A nanobody against a PaaI family thioesterase

The surface this nanobody covered on its target, a PaaI family thioesterase from Pseudomonadota, was a stretch of beta strands and an adjoining loop, with charged and nonpolar side chains close together. All structures and binding effects described here were computed, and none was measured.

Target sequence: MTPALAQAFLSENFAPWVLALNPTVTEIGERGTTLSIPITPELNRTGGIVSGQAITALADTAMVLACGGHLGAMTPVGTVTLDTQFLRPASGDGLRAVAEVTRAGRSMIFARCTVIAEPRGTPVAMATATFAR

Starting nanobody: QVQLVESGGGLVQAGGSLRLSCAASGFTFSKEDMRWYRQAPGKEREWVAAIMSVKDATYYADSVKGRFTISRDNAKNTVYLQMNSLKPEDTAVYYCNVLLVLPGGIAENYWGQGTQVTVSA

A model of the two together, with the target as the first chain:
Amino acid sequence: MTPALAQAFLSENFAPWVLALNPTVTEIGERGTTLSIPITPELNRTGGIVSGQAITALADTAMVLACGGHLGAMTPVGTVTLDTQFLRPASGDGLRAVAEVTRAGRSMIFARCTVIAEPRGTPVAMATATFAR
Amino acid sequence: QVQLVESGGGLVQAGGSLRLSCAASGFTFSKEDMRWYRQAPGKEREWVAAIMSVKDATYYADSVKGRFTISRDNAKNTVYLQMNSLKPEDTAVYYCNVLLVLPGGIAENYWGQGTQVTVSA
């Protein structure tokens, strides 16, 4: 699995509003997946802070890609649970989501993600998810 | 074990220059983004500059753009901050920083001990 293949999968299989975040796959592999988006005014809530919805969509997408990276092939998975904790207000030039699979069982995949605001390197959110395979 | 050791601080008159160094160990230096922060007395620590591992892309806080230059030497595991045209408001303890996302998804900031920069009028 390569970033280019994951980028193509993302472009072909995700909803247009998720693609409107302008996500870029920068790393993908068995050990983890990194997905980045620019911060743009369309993502902000009142007060100039990135909305929790944008952060959650980024984290969910990154963890889905991490499932494919871990398995070595992109396969359909369905989100069963998604929990996002917002650690501090997010601002900057972009968000970097670093996702990994914590456990891949026969029917369920467990993942986590850390979201970092750049260029300052500020952790702004943590997420966990379970996926049906 | 992650270690960051800053040096090169000191007393300088306004308009002067200093070069800070940060020697790093305990991680794969060439693969990580490196940052400088500073903290003036009674204020929150603030970001100053970043240099990315990818293509050595650099970023600066507005207050230092055009005056400060961040650079790195991967052979020496060292990041630098060249500070020119120093102003009294640049007076602070300067910290080197790396953010590592560890196995298990934990993001940890690592900081050096800091080096004092004092700019007299």
């Amino acid at each position: 699995m390569t970033p280019a293949l994951a980028q193509a999968f993302l472009s072909e299989n995700f909803a247009p509003w998720v693609l409107a975040l302008n996500p870029t796959v920068t790393e993908i592999g068995e050990r983890g997946t990194t997905l980045s988006i620019p911060i743009t005014p369309e993502l902000n809530r009142t007060g100039g802070i990135v909305s929790g919805q944008a952060i959650t969509a980024l984290a969910d997408t990154a963890m889905v890609l991490a499932c494919g990276g871990h398995l070595g092939a992109m396969t359909p998975v369905g989100t069963v649970t998604l929990d996002t904790q917002f650690l501090r207000p997010a601002s900057g030039d972009g968000l970097r989501a670093v996702a990994e699979v914590t456990r891949a069982g026969r029917s369920m995949i467990f993942a986590r993600c850390t979201v970092i605001a750049e260029p300052r390197g500020t952790p702004v959110a943590m997420a966990t998810a379970t996926f049906a395979r | 074990q992650v270690q960051l050791v800053e040096s090169g601080g000191g007393l300088v008159q306004a308009g002067g220059s200093l070069r800070l160094s940060c020697a790093a160990s305990g991680f794969t230096f060439s693969k990580e983004d490196m940052r400088w922060y500073r903290q003036a007395p009674g204020k929150e620590r603030e970001w100053v500059a970043a240099i990315m591992s990818v293509k050595d892309a650099t970023y600066y806080a507005d207050s230092v753009k055009g005056r400060f230059t961040i650079s790195r030497d991967n052979a020496k595991n060292t990041v630098y901050l060249q500070m020119n045209s120093l102003k009294p408001e640049d007076t602070a303890v300067y910290y080197c920083n790396v953010l590592l996302v560890l196995p298990g998804g934990i993001a940890e900031n690592y900081w050096g001990q800091g080096t004092q920069v004092t700019v007299s009028a």

Numbering runs sequentially along each chain and follows no antibody scheme. Substitutions were always in the nanobody, and each round was built on and compared with the baseline, the best design up to that point.

Round 1 made K55G in CDR2, where the lysine had no steady contact with the target. With K55G in place, predicted binding rose, and the variant became the baseline. The glycine made no steady contact either, so contacts do not explain the gain.

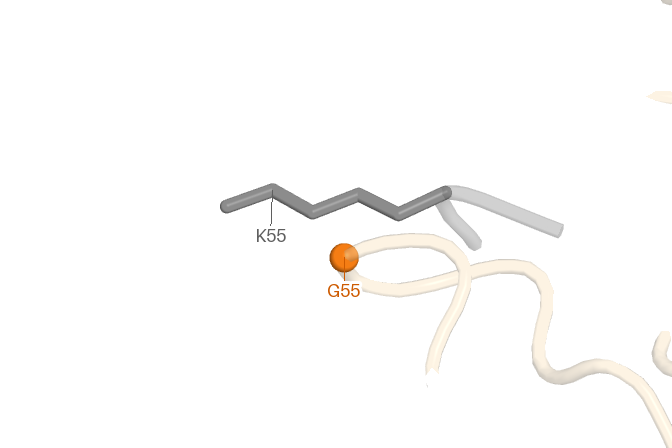
K55G, with the old side chain gray and the new one orange; target residues are blue in the close-ups, but none is near enough to appear here. Each close-up shows one of several predicted models, with close polar atoms joined by dashes; a bond that most other predictions lack is treated as absent in the text.

Round 2 combined L99V and N109Q in CDR3. L99 had rested against target I116 and G121, while N109 only grazed G121. With the pair, the computed affinity fell, and the baseline stood. V99 no longer reached target I116, and Q109 merely brushed target P123. The lost hydrophobic contact may be responsible, though neither substitution was tested alone.

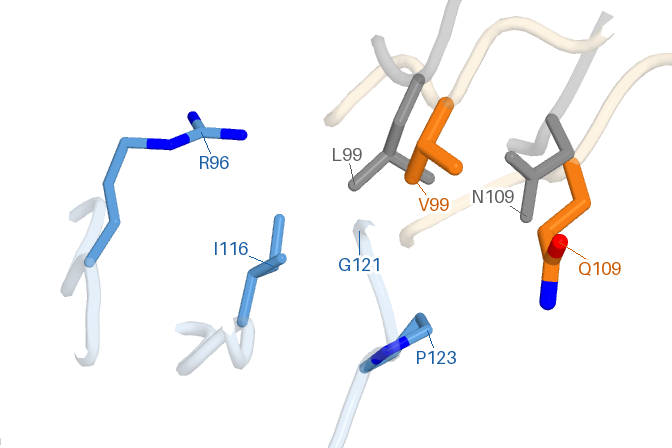
L99V and N109Q with target R96, I116, G121 and P123.

Round 3 made K31T and D33N in CDR1. K31 had no steady partner, and D33 sat near the like charge of target E118. The predicted effect on affinity was strongly beneficial, and both were carried forward. N33 hydrogen-bonded to E118, and T31 lightly touched target E27. Binder V54 gained contact with target T26, and binder V101 with target T114 and I116, while L99 left target G121. Trading repulsion for a hydrogen bond is a plausible explanation, but the credit belongs to the pair.

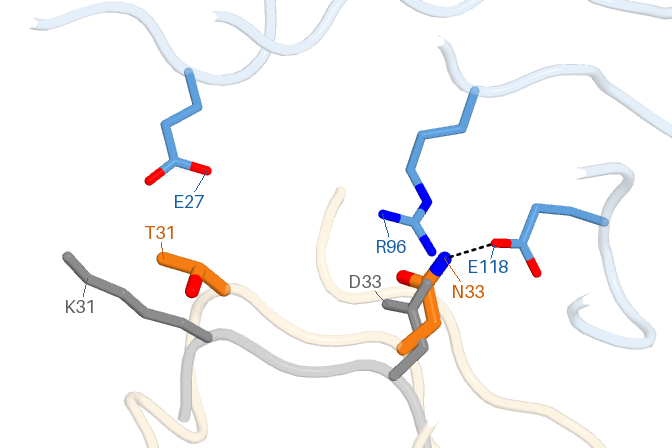
D33N and K31T with target E27, R96 and E118.

Round 4 paired A50P in CDR2 with L99F. A50 had lain against target P119, and L99 against target I116 and P123. With these in place, predicted binding fell sharply, and both were dropped. The complex could not be modelled reliably, so whether proline's rigidity or phenylalanine's bulk mattered remained unknown.

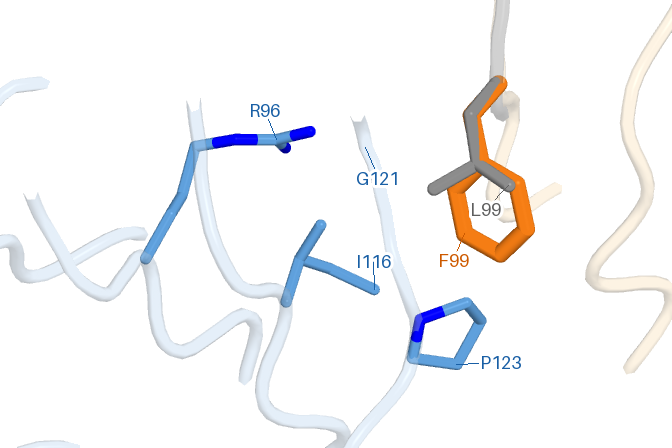
L99F laid onto the earlier design's pose, with target R96, I116, G121 and P123.

Round 5 made G104R in CDR3, where the glycine backbone hydrogen-bonded to target E100 and R112. With G104R, the modelled affinity fell, and the glycine stayed. Both backbone bonds survived, and L99 regained target G121, but V101 lost target I116. A side chain here may have strained a loop shape that glycine adopts easily.

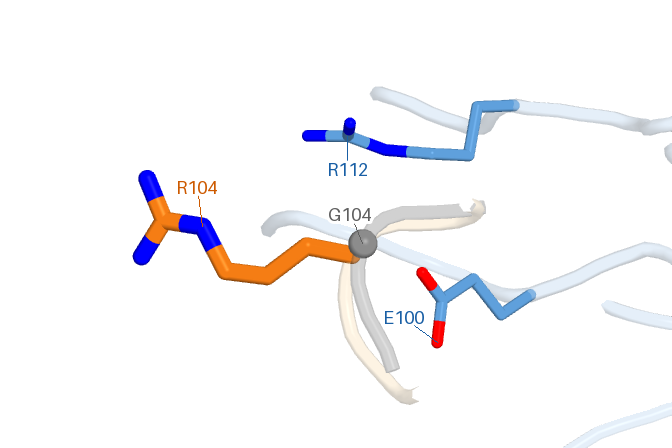
G104R with target E100 and R112.

Round 6 combined L99F with G105D. L99 had touched target I116 and P123, and the G105 backbone had bonded to target E100 and T114. The predicted effect was strongly detrimental, and neither was kept. F99 added target T114 to its contacts, as did binder A107, and the D105 backbone bonded to target R112 instead. Meanwhile V101 lost T114 and I116, and G104 lost R112. Together the larger residues seem to have disturbed the seating of CDR3.

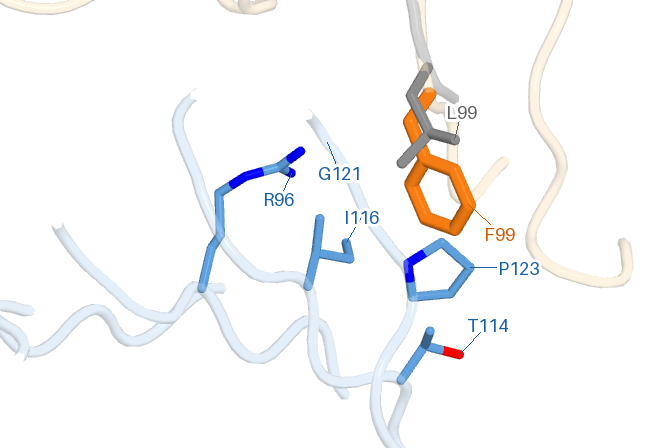
L99F with target R96, T114, I116, G121 and P123.

Round 7 made S53V in CDR2 and N109D in CDR3, where neither old residue had a steady contact. With both in place, predicted binding rose, giving a new baseline. V53 took over from binder V54 against target T26, while D109 remained without a partner. Binder E32 formed a salt bridge with target R96, despite now lying near target E27, and binder M52 met target E118. Binder R35 lost its bond to the target's R120 backbone, and A50 drew back from target P119. The valine's packing and the salt bridge probably helped, though the two substitutions cannot be separated.

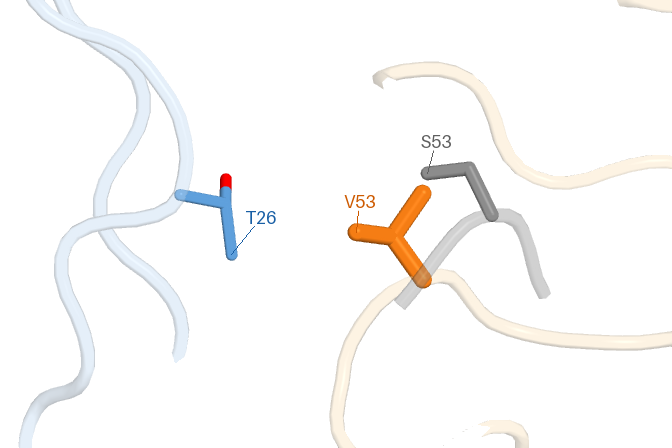
S53V with target T26.

Round 8 tried V53I and G104A. V53 had rested on target T26, and the G104 backbone had bonded to target E100 and R112. With the pair, the computed affinity fell, and the baseline was retained. I53 still met T26, but A104 bonded only to E100. This fitted a preference for glycine at 104, although the isoleucine could also have contributed.

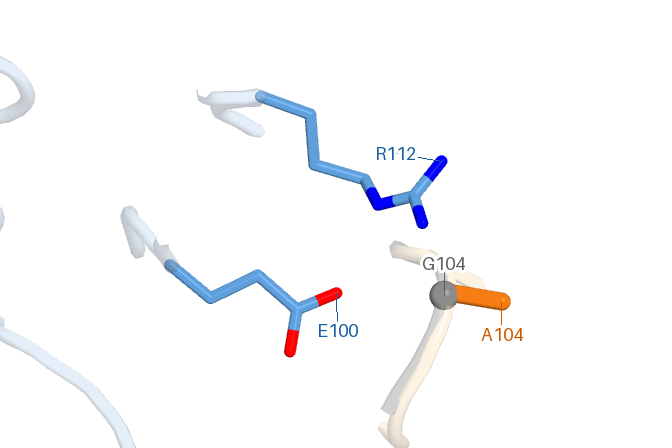
G104A with target E100 and R112.

Round 9 made A107R in CDR3, where the alanine sat against target P123. The predicted effect was strongly detrimental, so the alanine remained. R107 touched both P123 and target T114, and the G105 backbone lost its bond to T114. The long side chain probably crowded its own loop away from that partner.

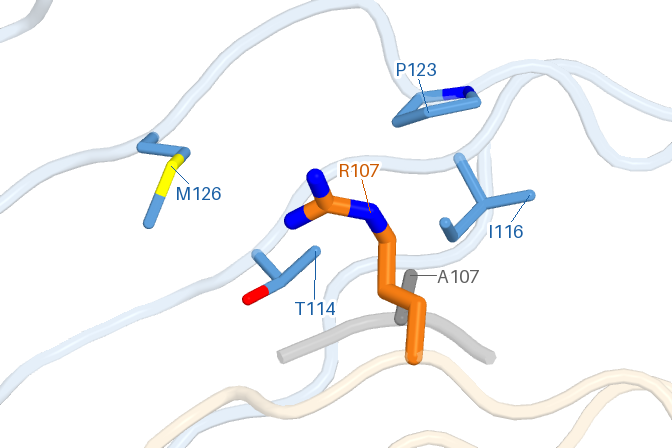
A107R with target T114, I116, P123 and M126.

Round 10 combined N33L with Y59F in CDR2. N33 had hydrogen-bonded to target E118, and Y59 had lain against target D93 and P119. With these in place, predicted binding fell steeply, and both were discarded. No trustworthy binding geometry emerged. Each substitution removed a polar group near a target acid, so either might have been costly.

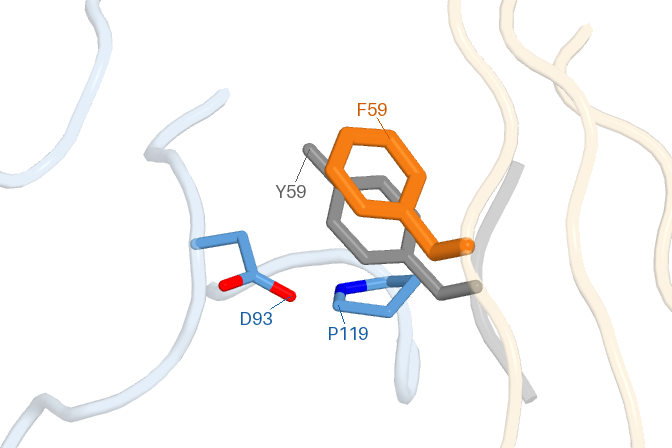
Y59F with target D93 and P119.

Round 11 made R35Y in CDR1. The arginine, though near target R96, had formed a salt bridge with target E118, bonded to the target's P119 backbone and leaned on target R120. With R35Y, the modelled affinity dropped a long way, and the arginine was kept. Y35 hydrogen-bonded to E118 and lay along the target from E118 to G121. Binder W47 and A50 gained contacts with P119, while V101 lost target I116. The added packing apparently could not replace the charge pairing.

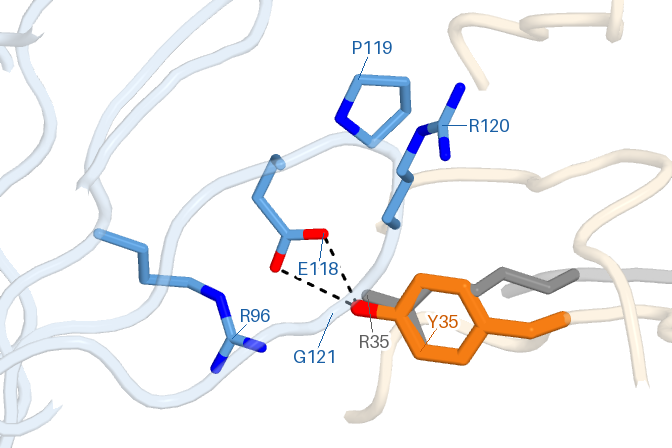
R35Y with target R96, E118, P119, R120 and G121.

Round 12 made E32Y in CDR1, where the glutamate bridged to target R96 and lay near target E27. The predicted effect was strongly detrimental, and the baseline held. Y32 only skimmed those residues, although the L99 backbone gained a bond to R96. The salt bridge was probably worth more than relief from the neighbouring negative charge.

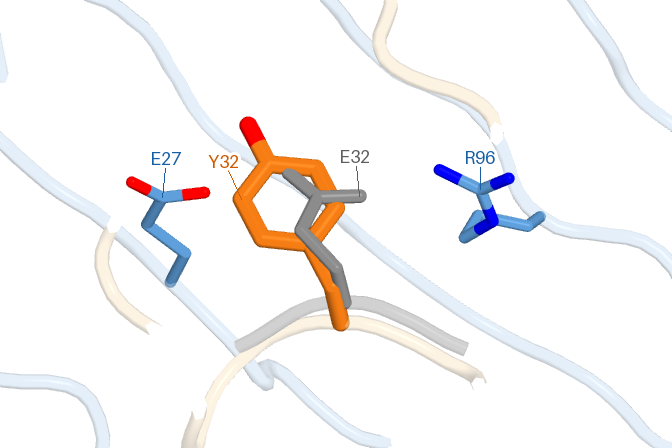
E32Y with target E27 and R96.

Round 13 made N33R, replacing the asparagine that bonded to target E118. With N33R in place, predicted binding fell, and the asparagine stayed. The arginine did not pair with E118 but lay against the like-charged target R96, which lost its salt bridge to binder E32. V54 displaced V53 on target T26, and A50 returned to target P119. With both an acid and a base nearby, position 33 seemed best served by a neutral polar group.

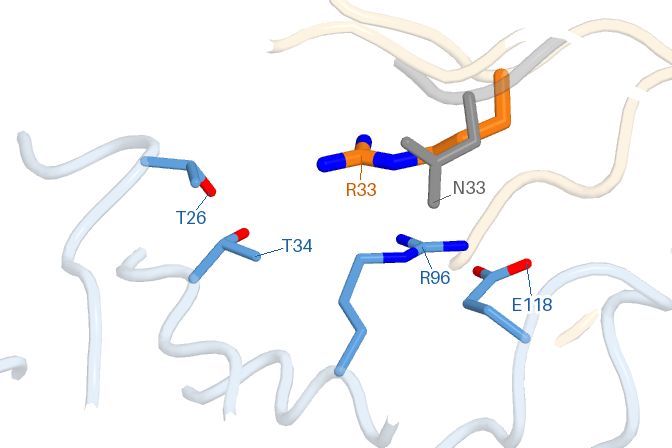
N33R with target T26, T34, R96 and E118.

Round 14 paired E32I with N33L, at the residues that engaged target R96 and E118 respectively. With the pair, the computed affinity fell heavily, and neither was adopted. The nanobody could not be placed with confidence. Presumably two hydrocarbon side chains offered these charged residues nothing to replace their polar partners.

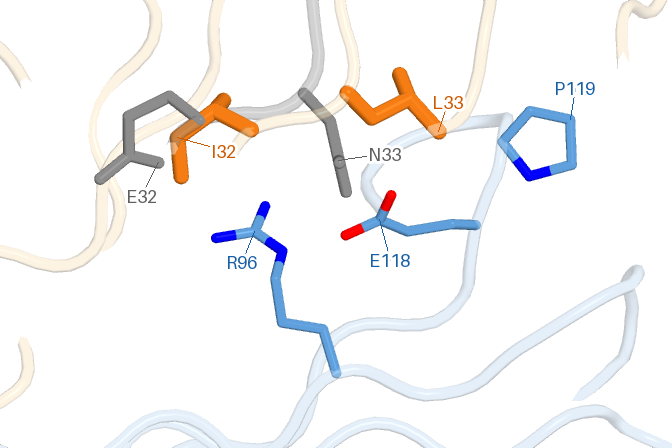
N33L and E32I with target R96, E118 and P119.

Round 15 made A50R, where the alanine was just within reach of target P119. The predicted effect was strongly detrimental, and the substitution was dropped. There was no dependable model of the complex to inspect, but arginine may simply have been too large for the space beside P119.

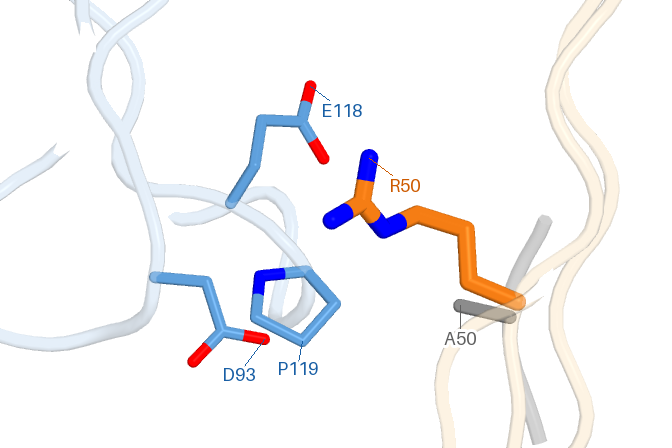
A50R with target D93, E118 and P119.

Round 16 made M52L in CDR2, where the methionine rested on target E118 and P119. With M52L in place, predicted binding stayed about level, and the baseline kept its methionine. Leucine touched the same residues, suggesting that either medium-sized nonpolar side chain could fill the space.

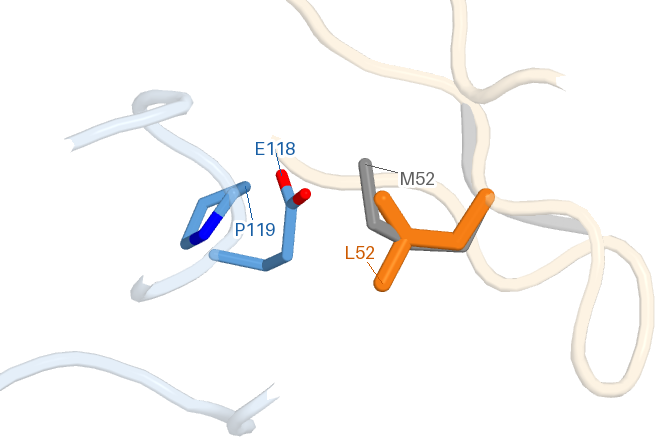
M52L with target E118 and P119.

Round 17 combined R35H and G105S. R35 had engaged target E118, P119 and R120, and the G105 backbone had bonded to target T114. With the pair, the modelled affinity fell greatly, and both were set aside. The binding arrangement was left uncertain. A shorter, mostly uncharged histidine would be unlikely to preserve the salt bridge, but the serine may share the blame.

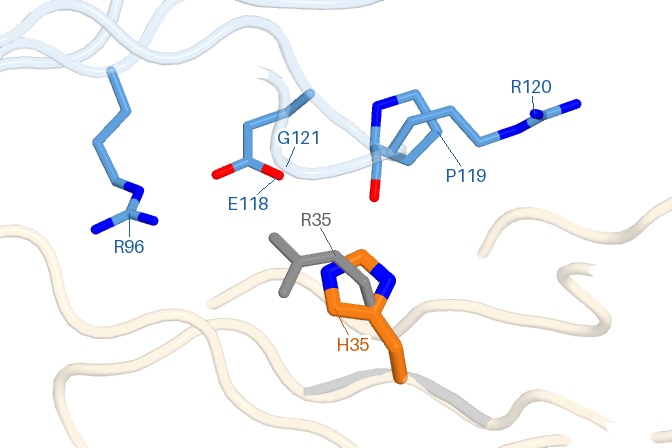
R35H laid onto the earlier design's pose, with target R96, E118, P119, R120 and G121.

The best design overall was the baseline from round 7, carrying K31T, D33N, S53V, K55G and N109D. It was predicted to bind far better than the starting nanobody, and its interface was modelled with confidence.

Final nanobody: QVQLVESGGGLVQAGGSLRLSCAASGFTFSTENMRWYRQAPGKEREWVAAIMVVGDATYYADSVKGRFTISRDNAKNTVYLQMNSLKPEDTAVYYCNVLLVLPGGIAEDYWGQGTQVTVSA

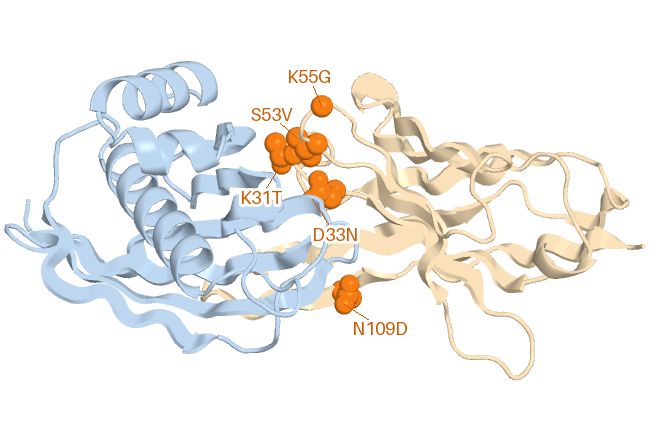
The whole final complex, with the target pale blue, the nanobody pale orange and the side chains that differ from the start as orange spheres.

The predictions favored a binder that answers the target's R96 and E118 with complementary polar groups: glutamate at 32 for R96, and arginine at 35 with a neutral asparagine at 33 for E118. Around these, they favored modest nonpolar side chains, with valine at 53 on target T26, methionine or leucine at 52 by target P119, and L99 and V101 over target I116, although the evidence at 53 and 99 came only from paired substitutions and V101 was never varied. Binder W47 and Y59 also covered P119. In CDR3 they favored glycine at 104 and, less directly, at 105, whose backbones together bonded to target E100, R112 and T114. They argued against a charge of either sign at 33, against aromatic or aliphatic replacements for the polar CDR1 contacts, and against a bulky arginine at 50 or 107, where alanine suited the space beside the target's prolines.